A binder for this site has to cover a broad set of nonpolar and aromatic side chains while also accommodating the charged groups and exposed backbone among them. The site belongs to a bacterial AraC family transcriptional regulator, and the binder is a helical minibinder of 88 residues. All structures and outcomes here come from computation, not from measurement.

Target sequence: MNKKQTTLLGMKLIGISVKTSNANEMDPTKGKILNTINQYLNNDISSKIPNRKNPGVMYCVYANYEKDEHDEYTYFVGEEVYEGAELVNADSDALVVLNIPVQSYMKFTEGPGEMPGVCISAWRKIWGMNSSDLGGERAYIADFEVYDERAKDPSNSVFDIYVGIKSS

Starting binder: SNEAPAAIAIAIFVAYIIYYAKTDPELLLKAAKALVRQAKNYPEFRPHFKKAFRVVMKYYRSGGGGDFDDDDDDDDEFDEEFDRLLAQ

The binder's first helix lies along the site, with further contacts from its second and third helices and its loops. Each design is compared with the parent, meaning the best design so far, which at first is the starting binder. Mutations are always in the binder.

Problem: Binder loop residue F45 rests against target M26. Does F45D affect how the binder binds the target?

Solution: It doesn't appear to in the prediction, and the parent stays. D45 forms a salt bridge with target R124 as binder E3 loses its own, and binder I10 gains contact with target P116 and I120. Exchanging one partner of the arginine for another probably brings little net gain.

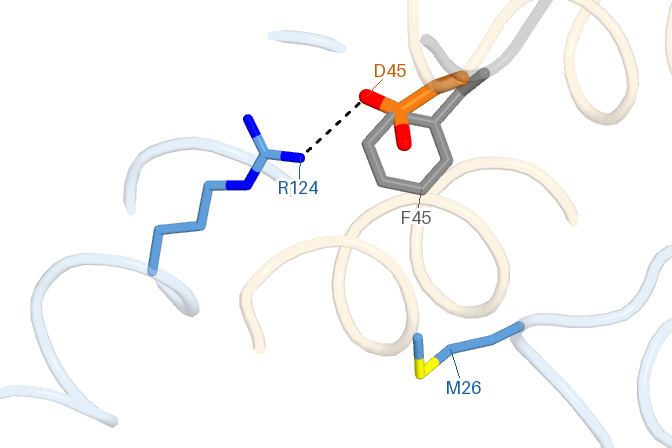
F45D beside target M26 and R124, with the old side chain gray, the new one orange and target residues blue. These views use one predicted model apiece and draw its polar contacts as dashes; only those that persist from model to model count as bonds in the text.

Problem: Binder F68, in a loop, lies against target N42. What is the call on F68Y: keep, cut or indifferent?

Solution: Indifferent; predicted binding is flat. Y68 retains that contact and also touches and hydrogen bonds to target N38. The new bond may do little more than replace bonds to water.

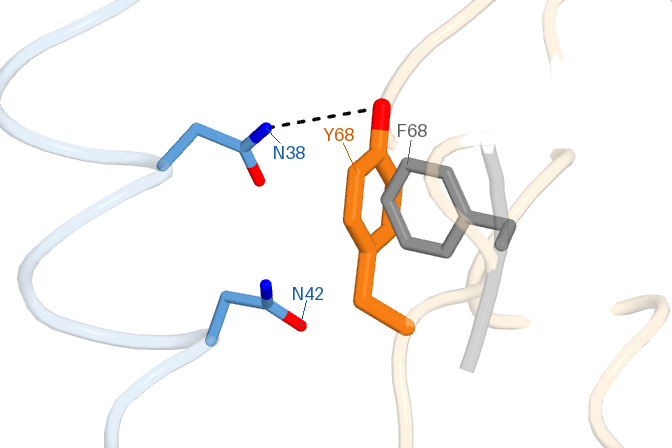
F68Y near target N38 and N42, with the old binder laid onto the new pose.

Problem: Binder V55, in the third helix, only grazes target L34 and N38. Does V55F help or hurt?

Solution: Neither, as computed. The larger ring settles against target L34, but binder A11 and V14 already touch that leucine, so further coverage may be worth little.

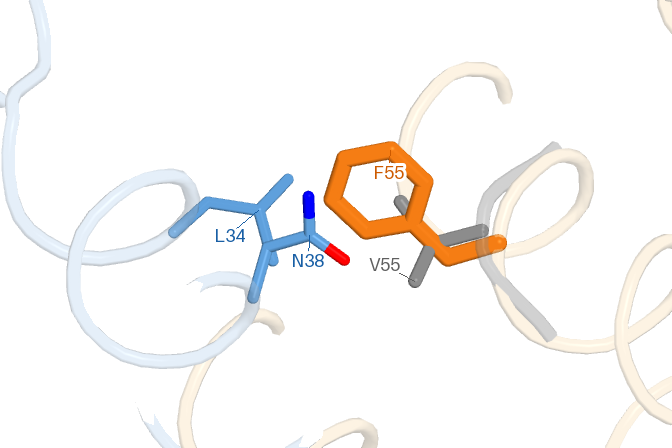
V55F with target L34 and N38.

Problem: F45M replaces the binder ring next to target M26 with a flexible, sulfur-containing chain. Is this harmful or helpful to the complex?

Solution: Neither; the prediction is roughly neutral. M45 finds no lasting partner on the target, while binder I10 again meets target P116 and I120. That gain may offset the loss, or the original contact may be minor.

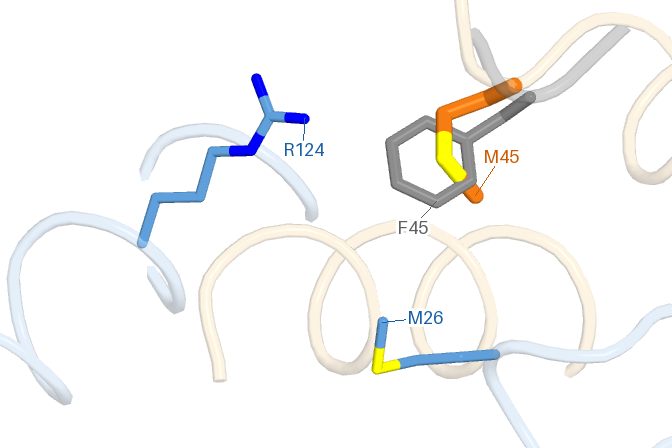
F45M with target M26 and R124.

Problem: F45N puts a small, neutral amide in place of the same ring beside target M26. Would swapping the parent for this variant improve the binder?

Solution: No, it is predicted to be a lateral change. N45 merely brushes target R124. Binder I10 gains the same contacts as before, and binder Q38 trades its hydrogen bond to target E114 for one to the backbone of target M115. With acidic, nonpolar and amide replacements all tolerated, the ring seems dispensable.

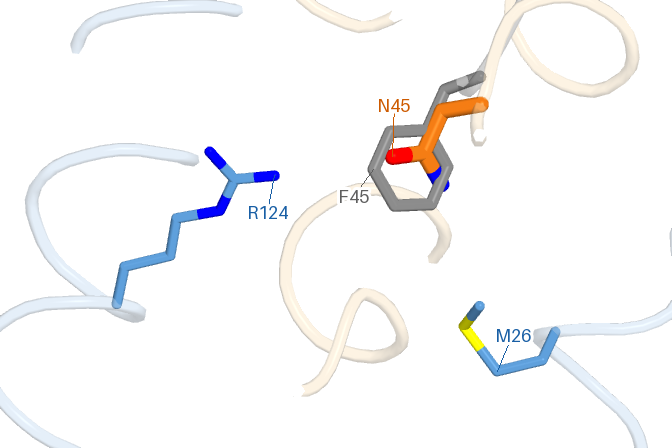
F45N with target M26 and R124.

Problem: Binder Y16, in the first helix, contacts target M58, Y147, A151 and K152 and hydrogen bonds to the backbone of target D148. Does Y16I affect binding?

Solution: It doesn't appear to in the model. I16 keeps only the contacts with target Y147 and A151, and binder I10 picks up target P116. This suggests that nonpolar contact close to the helix supplies much of what the position offers.

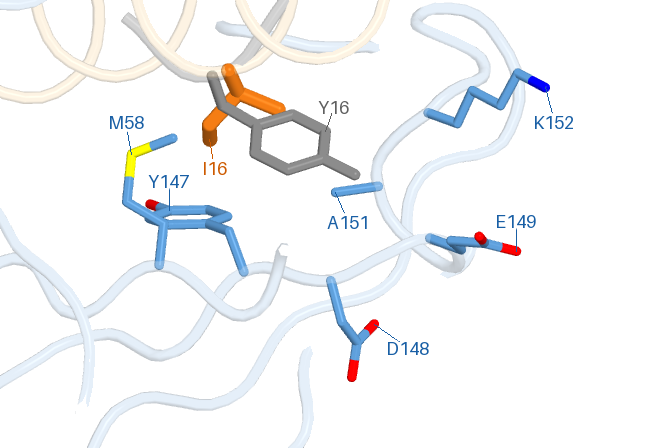
Y16I among target M58, Y147, D148, A151 and K152.

Problem: Binder R37, in the second helix, makes a salt bridge with target E114. Is R37H one to keep, one to cut, or indifferent?

Solution: Indifferent; computed binding is level. H37 touches the same glutamate and hydrogen bonds to it, which plausibly makes up for the lost charge pair.

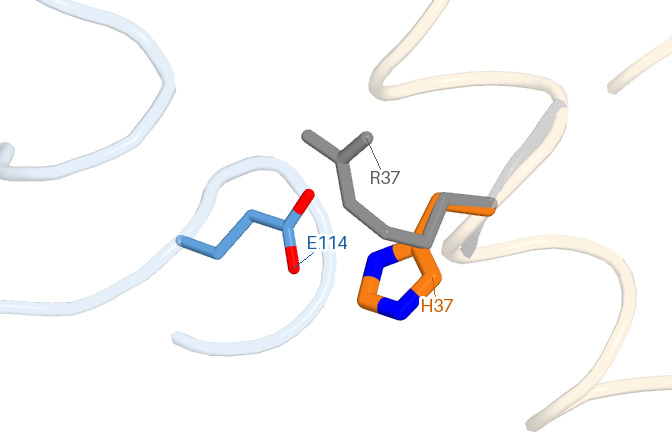
R37H with target E114.

Problem: Binder E3, at the start of the first helix, touches target M26 and forms a salt bridge with target R124. Does E3Y help or hurt?

Solution: Neither, by prediction. Y3 stays against the methionine and gives up the salt bridge. Binder E44 also pairs with target R124, which may make the loss cheap.

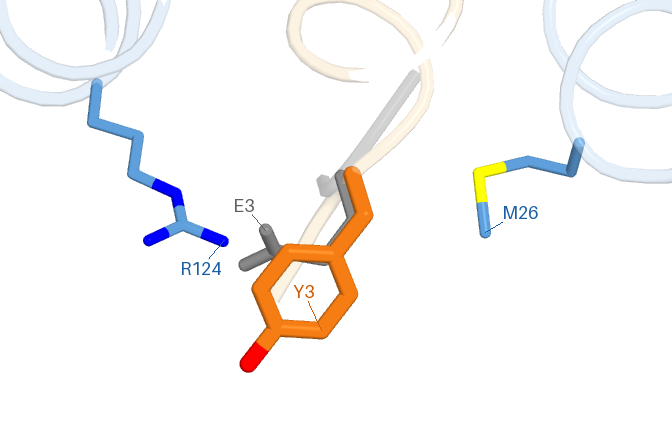
E3Y with target M26 and R124.

Problem: R37N shortens and neutralizes the binder side chain that pairs with target E114. Is it harmful or helpful to the complex?

Solution: Neither; the modelled effect is about neutral. N37 hydrogen bonds to the glutamate. As with histidine, a polar partner seems to serve about as well as a positive charge.

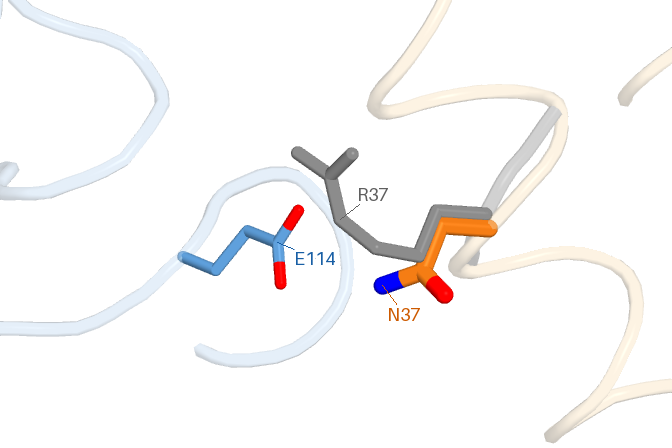
R37N with target E114.

Problem: Binder Y19, in the first helix, lies against target S46, G56 and M58, with hydrogen bonds to target S46, E79 and the G56 backbone. Would Y19M improve on the parent?

Solution: No, the prediction is a sideways move. M19 keeps contact with target G56 and M58 but loses the hydrogen bonds. Elsewhere, binder I8 meets target Y75 and binder I10 meets target I120. Those gains may compensate, or the bonds may only just repay the cost of removing water from the hydroxyl.

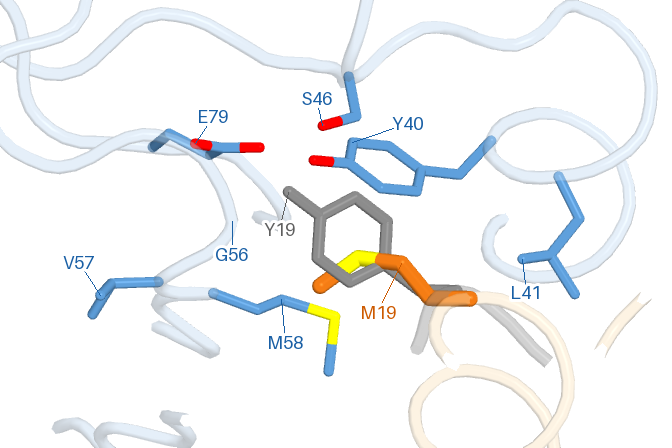
Y19M among target S46, G56, M58 and E79.

Problem: Binder A31, in the second helix, makes glancing contact with target P154. Does A31M affect binding?

Solution: Apparently not, as computed. M31 still only skims the proline, and binder Y19 loses contact with target M58 and its bond to the target G56 backbone. The added length seems to find nothing to fill.

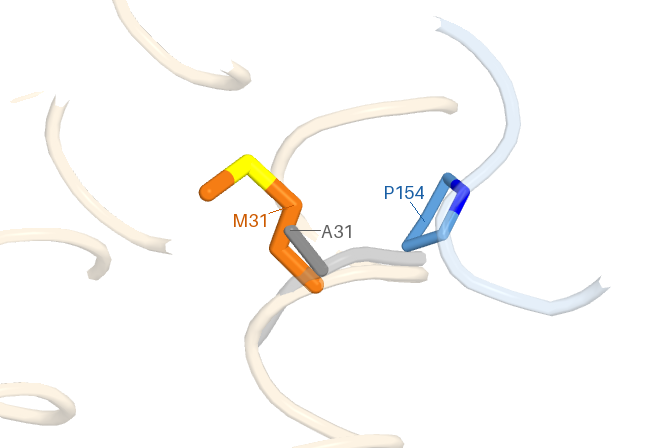
A31M with target P154.

Problem: Binder I18, in the first helix, sits against target L41. What is the call on I18V: keep, cut or indifferent?

Solution: Keep; predicted binding improves, and this design becomes the parent. V18 still reaches the leucine despite being a carbon smaller. Binder I8 gains contact with target Y75, while binder K51 loses contact with target L34. Less bulk may let the helix seat better, though the contacts do not clearly explain the gain.

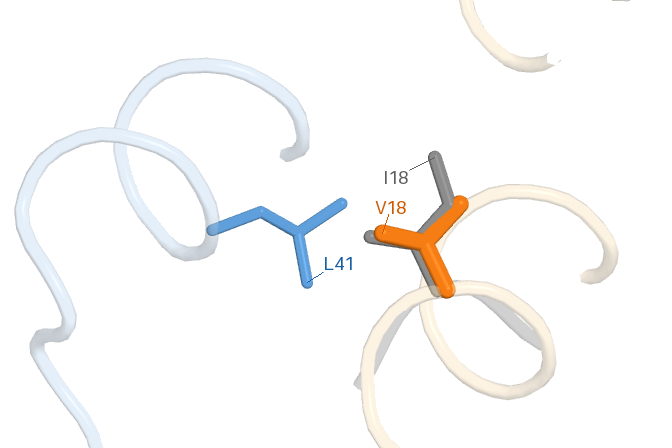
I18V with target L41.

Problem: Binder loop residue Y42 covers target G117, I120 and R124. On the parent carrying I18V, does Y42V help or hurt?

Solution: It hurts predicted binding, so Y42 stays. V42 loses target G117 and I120 and scarcely reaches target R124. Valine is probably too short to cover this face of the target helix, and the contacts gained elsewhere do not seem to compensate.

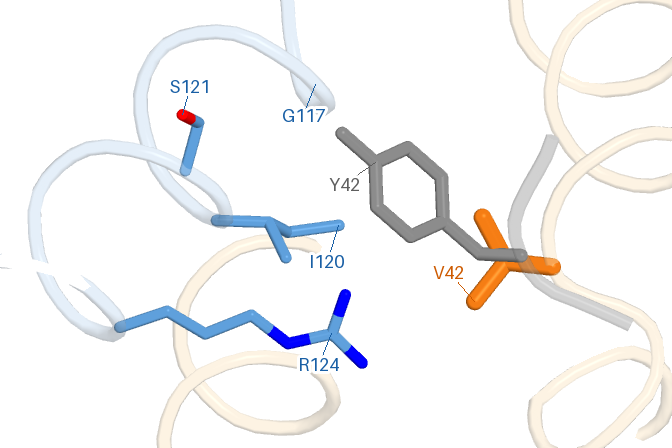
Y42V with target G117, I120, S121 and R124.

Problem: In the current parent, binder Y16 touches target M115, Y147 and A151 and hydrogen bonds to target S157. Is Y16V harmful or helpful to the complex?

Solution: Helpful, by prediction, and the parent now carries both Y16V and I18V. V16 retains target Y147 and A151, while binder Y19, Y20 and L27 gain contacts with target Y40, E149 and K152, respectively. A compact side chain may let these neighbours approach more closely. Isoleucine keeps the same partners without a benefit, but it is both larger and tried without I18V, so size and background cannot be separated.

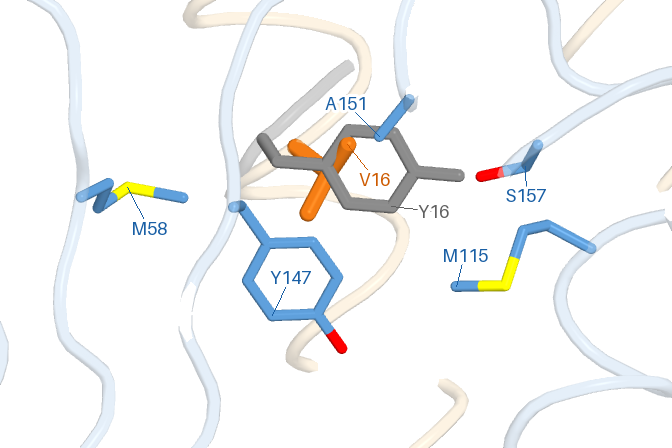
Y16V among target M115, Y147, A151 and S157.

Problem: Binder V14, in the first helix, leans on target L34. Would swapping the parent for the V14N variant improve the binder?

Solution: No, it is a predicted setback, and V14 stays. N14 has only faint contact with target L34 and L41, and binder Y19 loses its contacts with target Y40 and M58. An amide likely suits this spot poorly because leucine side chains offer it no hydrogen bonds. Asparagine also tends to be unfavorable within a helix.

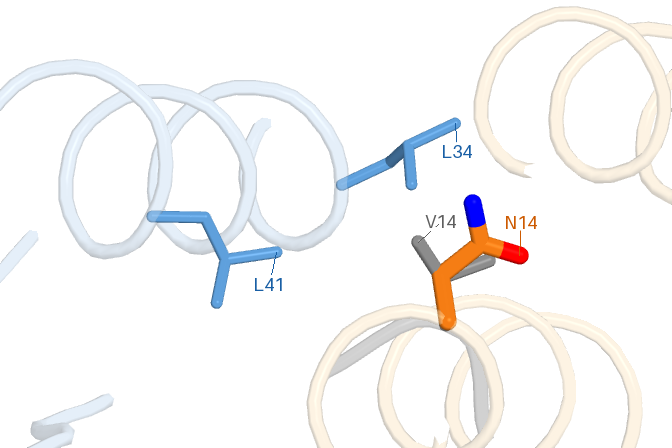
V14N with target L34 and L41.

Problem: Binder Y20, in the first helix, now contacts target G56, Y147, D148, E149 and K152 and hydrogen bonds to the target backbone at G56, M58, Y147 and D148. Does Y20F affect binding?

Solution: It doesn't appear to in the prediction. F20 loses the hydrogen bonds but preserves the other contacts, suggesting that the ring does most of the work.

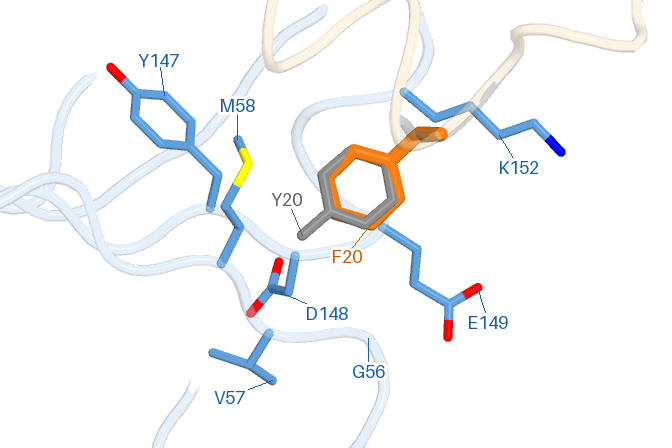
Y20F among target G56, M58, Y147, D148, E149 and K152.

Problem: Binder Y59, in the third helix, lies just within reach of target N38, L41 and N42. For Y59F, is the call keep, cut or indifferent?

Solution: Indifferent; modelled binding is flat. F59 makes firmer contact with target L41, as binder V55 does with target L34, but binder Y19 loses target Y40. These shifts may roughly cancel.

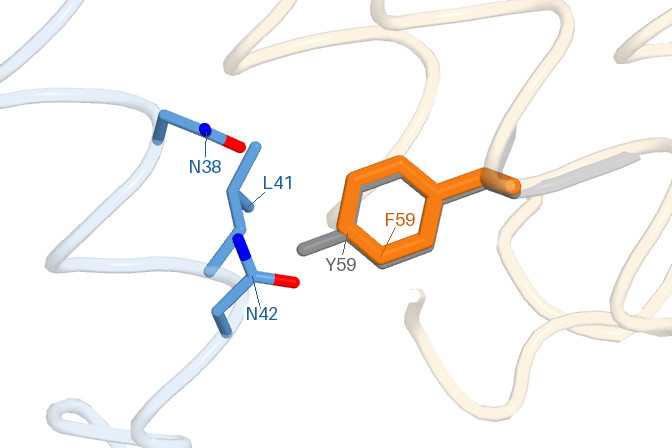
Y59F with target N38, L41 and N42.

Problem: Binder V55 makes only light contact with target L34 and N38 in this parent. Does V55I help or hurt?

Solution: Neither, according to the prediction. I55 reaches target L34, as phenylalanine does in the earlier background, and again the added contact seems to matter little.

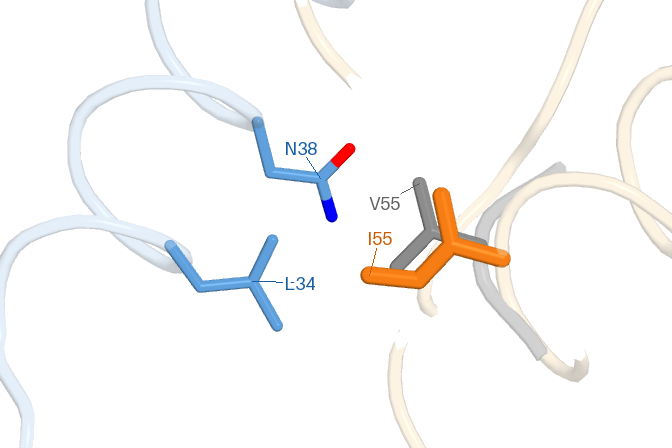
V55I with target L34 and N38.

The best design overall carries Y16V and I18V. It is predicted to be far better than the starting binder, and its interface is modelled with confidence.

Final binder: SNEAPAAIAIAIFVAVIVYYAKTDPELLLKAAKALVRQAKNYPEFRPHFKKAFRVVMKYYRSGGGGDFDDDDDDDDEFDEEFDRLLAQ

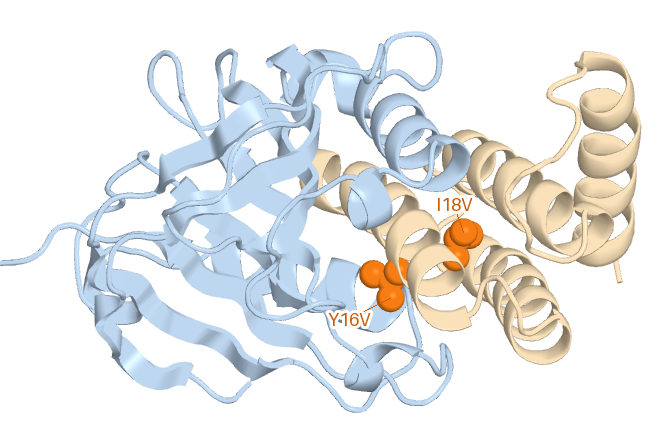
The final complex, with the target pale blue, the binder pale orange and the side chains changed by Y16V and I18V as orange spheres.

The predictions favor a binder whose first helix presents a largely nonpolar, closely fitting face. In the final model, binder I8, I12 and F13 meet target I33, Y62, Y75, Y147, M115 and P116, although no mutation tests these positions. Compact nonpolar side chains are favored at binder position 16, against target Y147 and A151, and at position 18, against target L41. Valine is the best of those tried at both. Binder position 14 appears to need a nonpolar side chain for target L34, and position 42 a large one, such as tyrosine, that spans target G117, I120 and R124.

Individual polar contacts look more negotiable. Binder position 19 accepts methionine and position 20 accepts phenylalanine despite the lost hydrogen bonds. Position 37 can meet target E114 with a neutral hydrogen bond donor, position 3 can give up its salt bridge, and position 45 tolerates varied chemistry.

The predictions give no reason to add bulk at binder positions 31 or 55, or to add or remove a hydroxyl at 68 or 59. What they disfavor is a polar amide at binder position 14, beside the target's leucines, and a short side chain at binder position 42.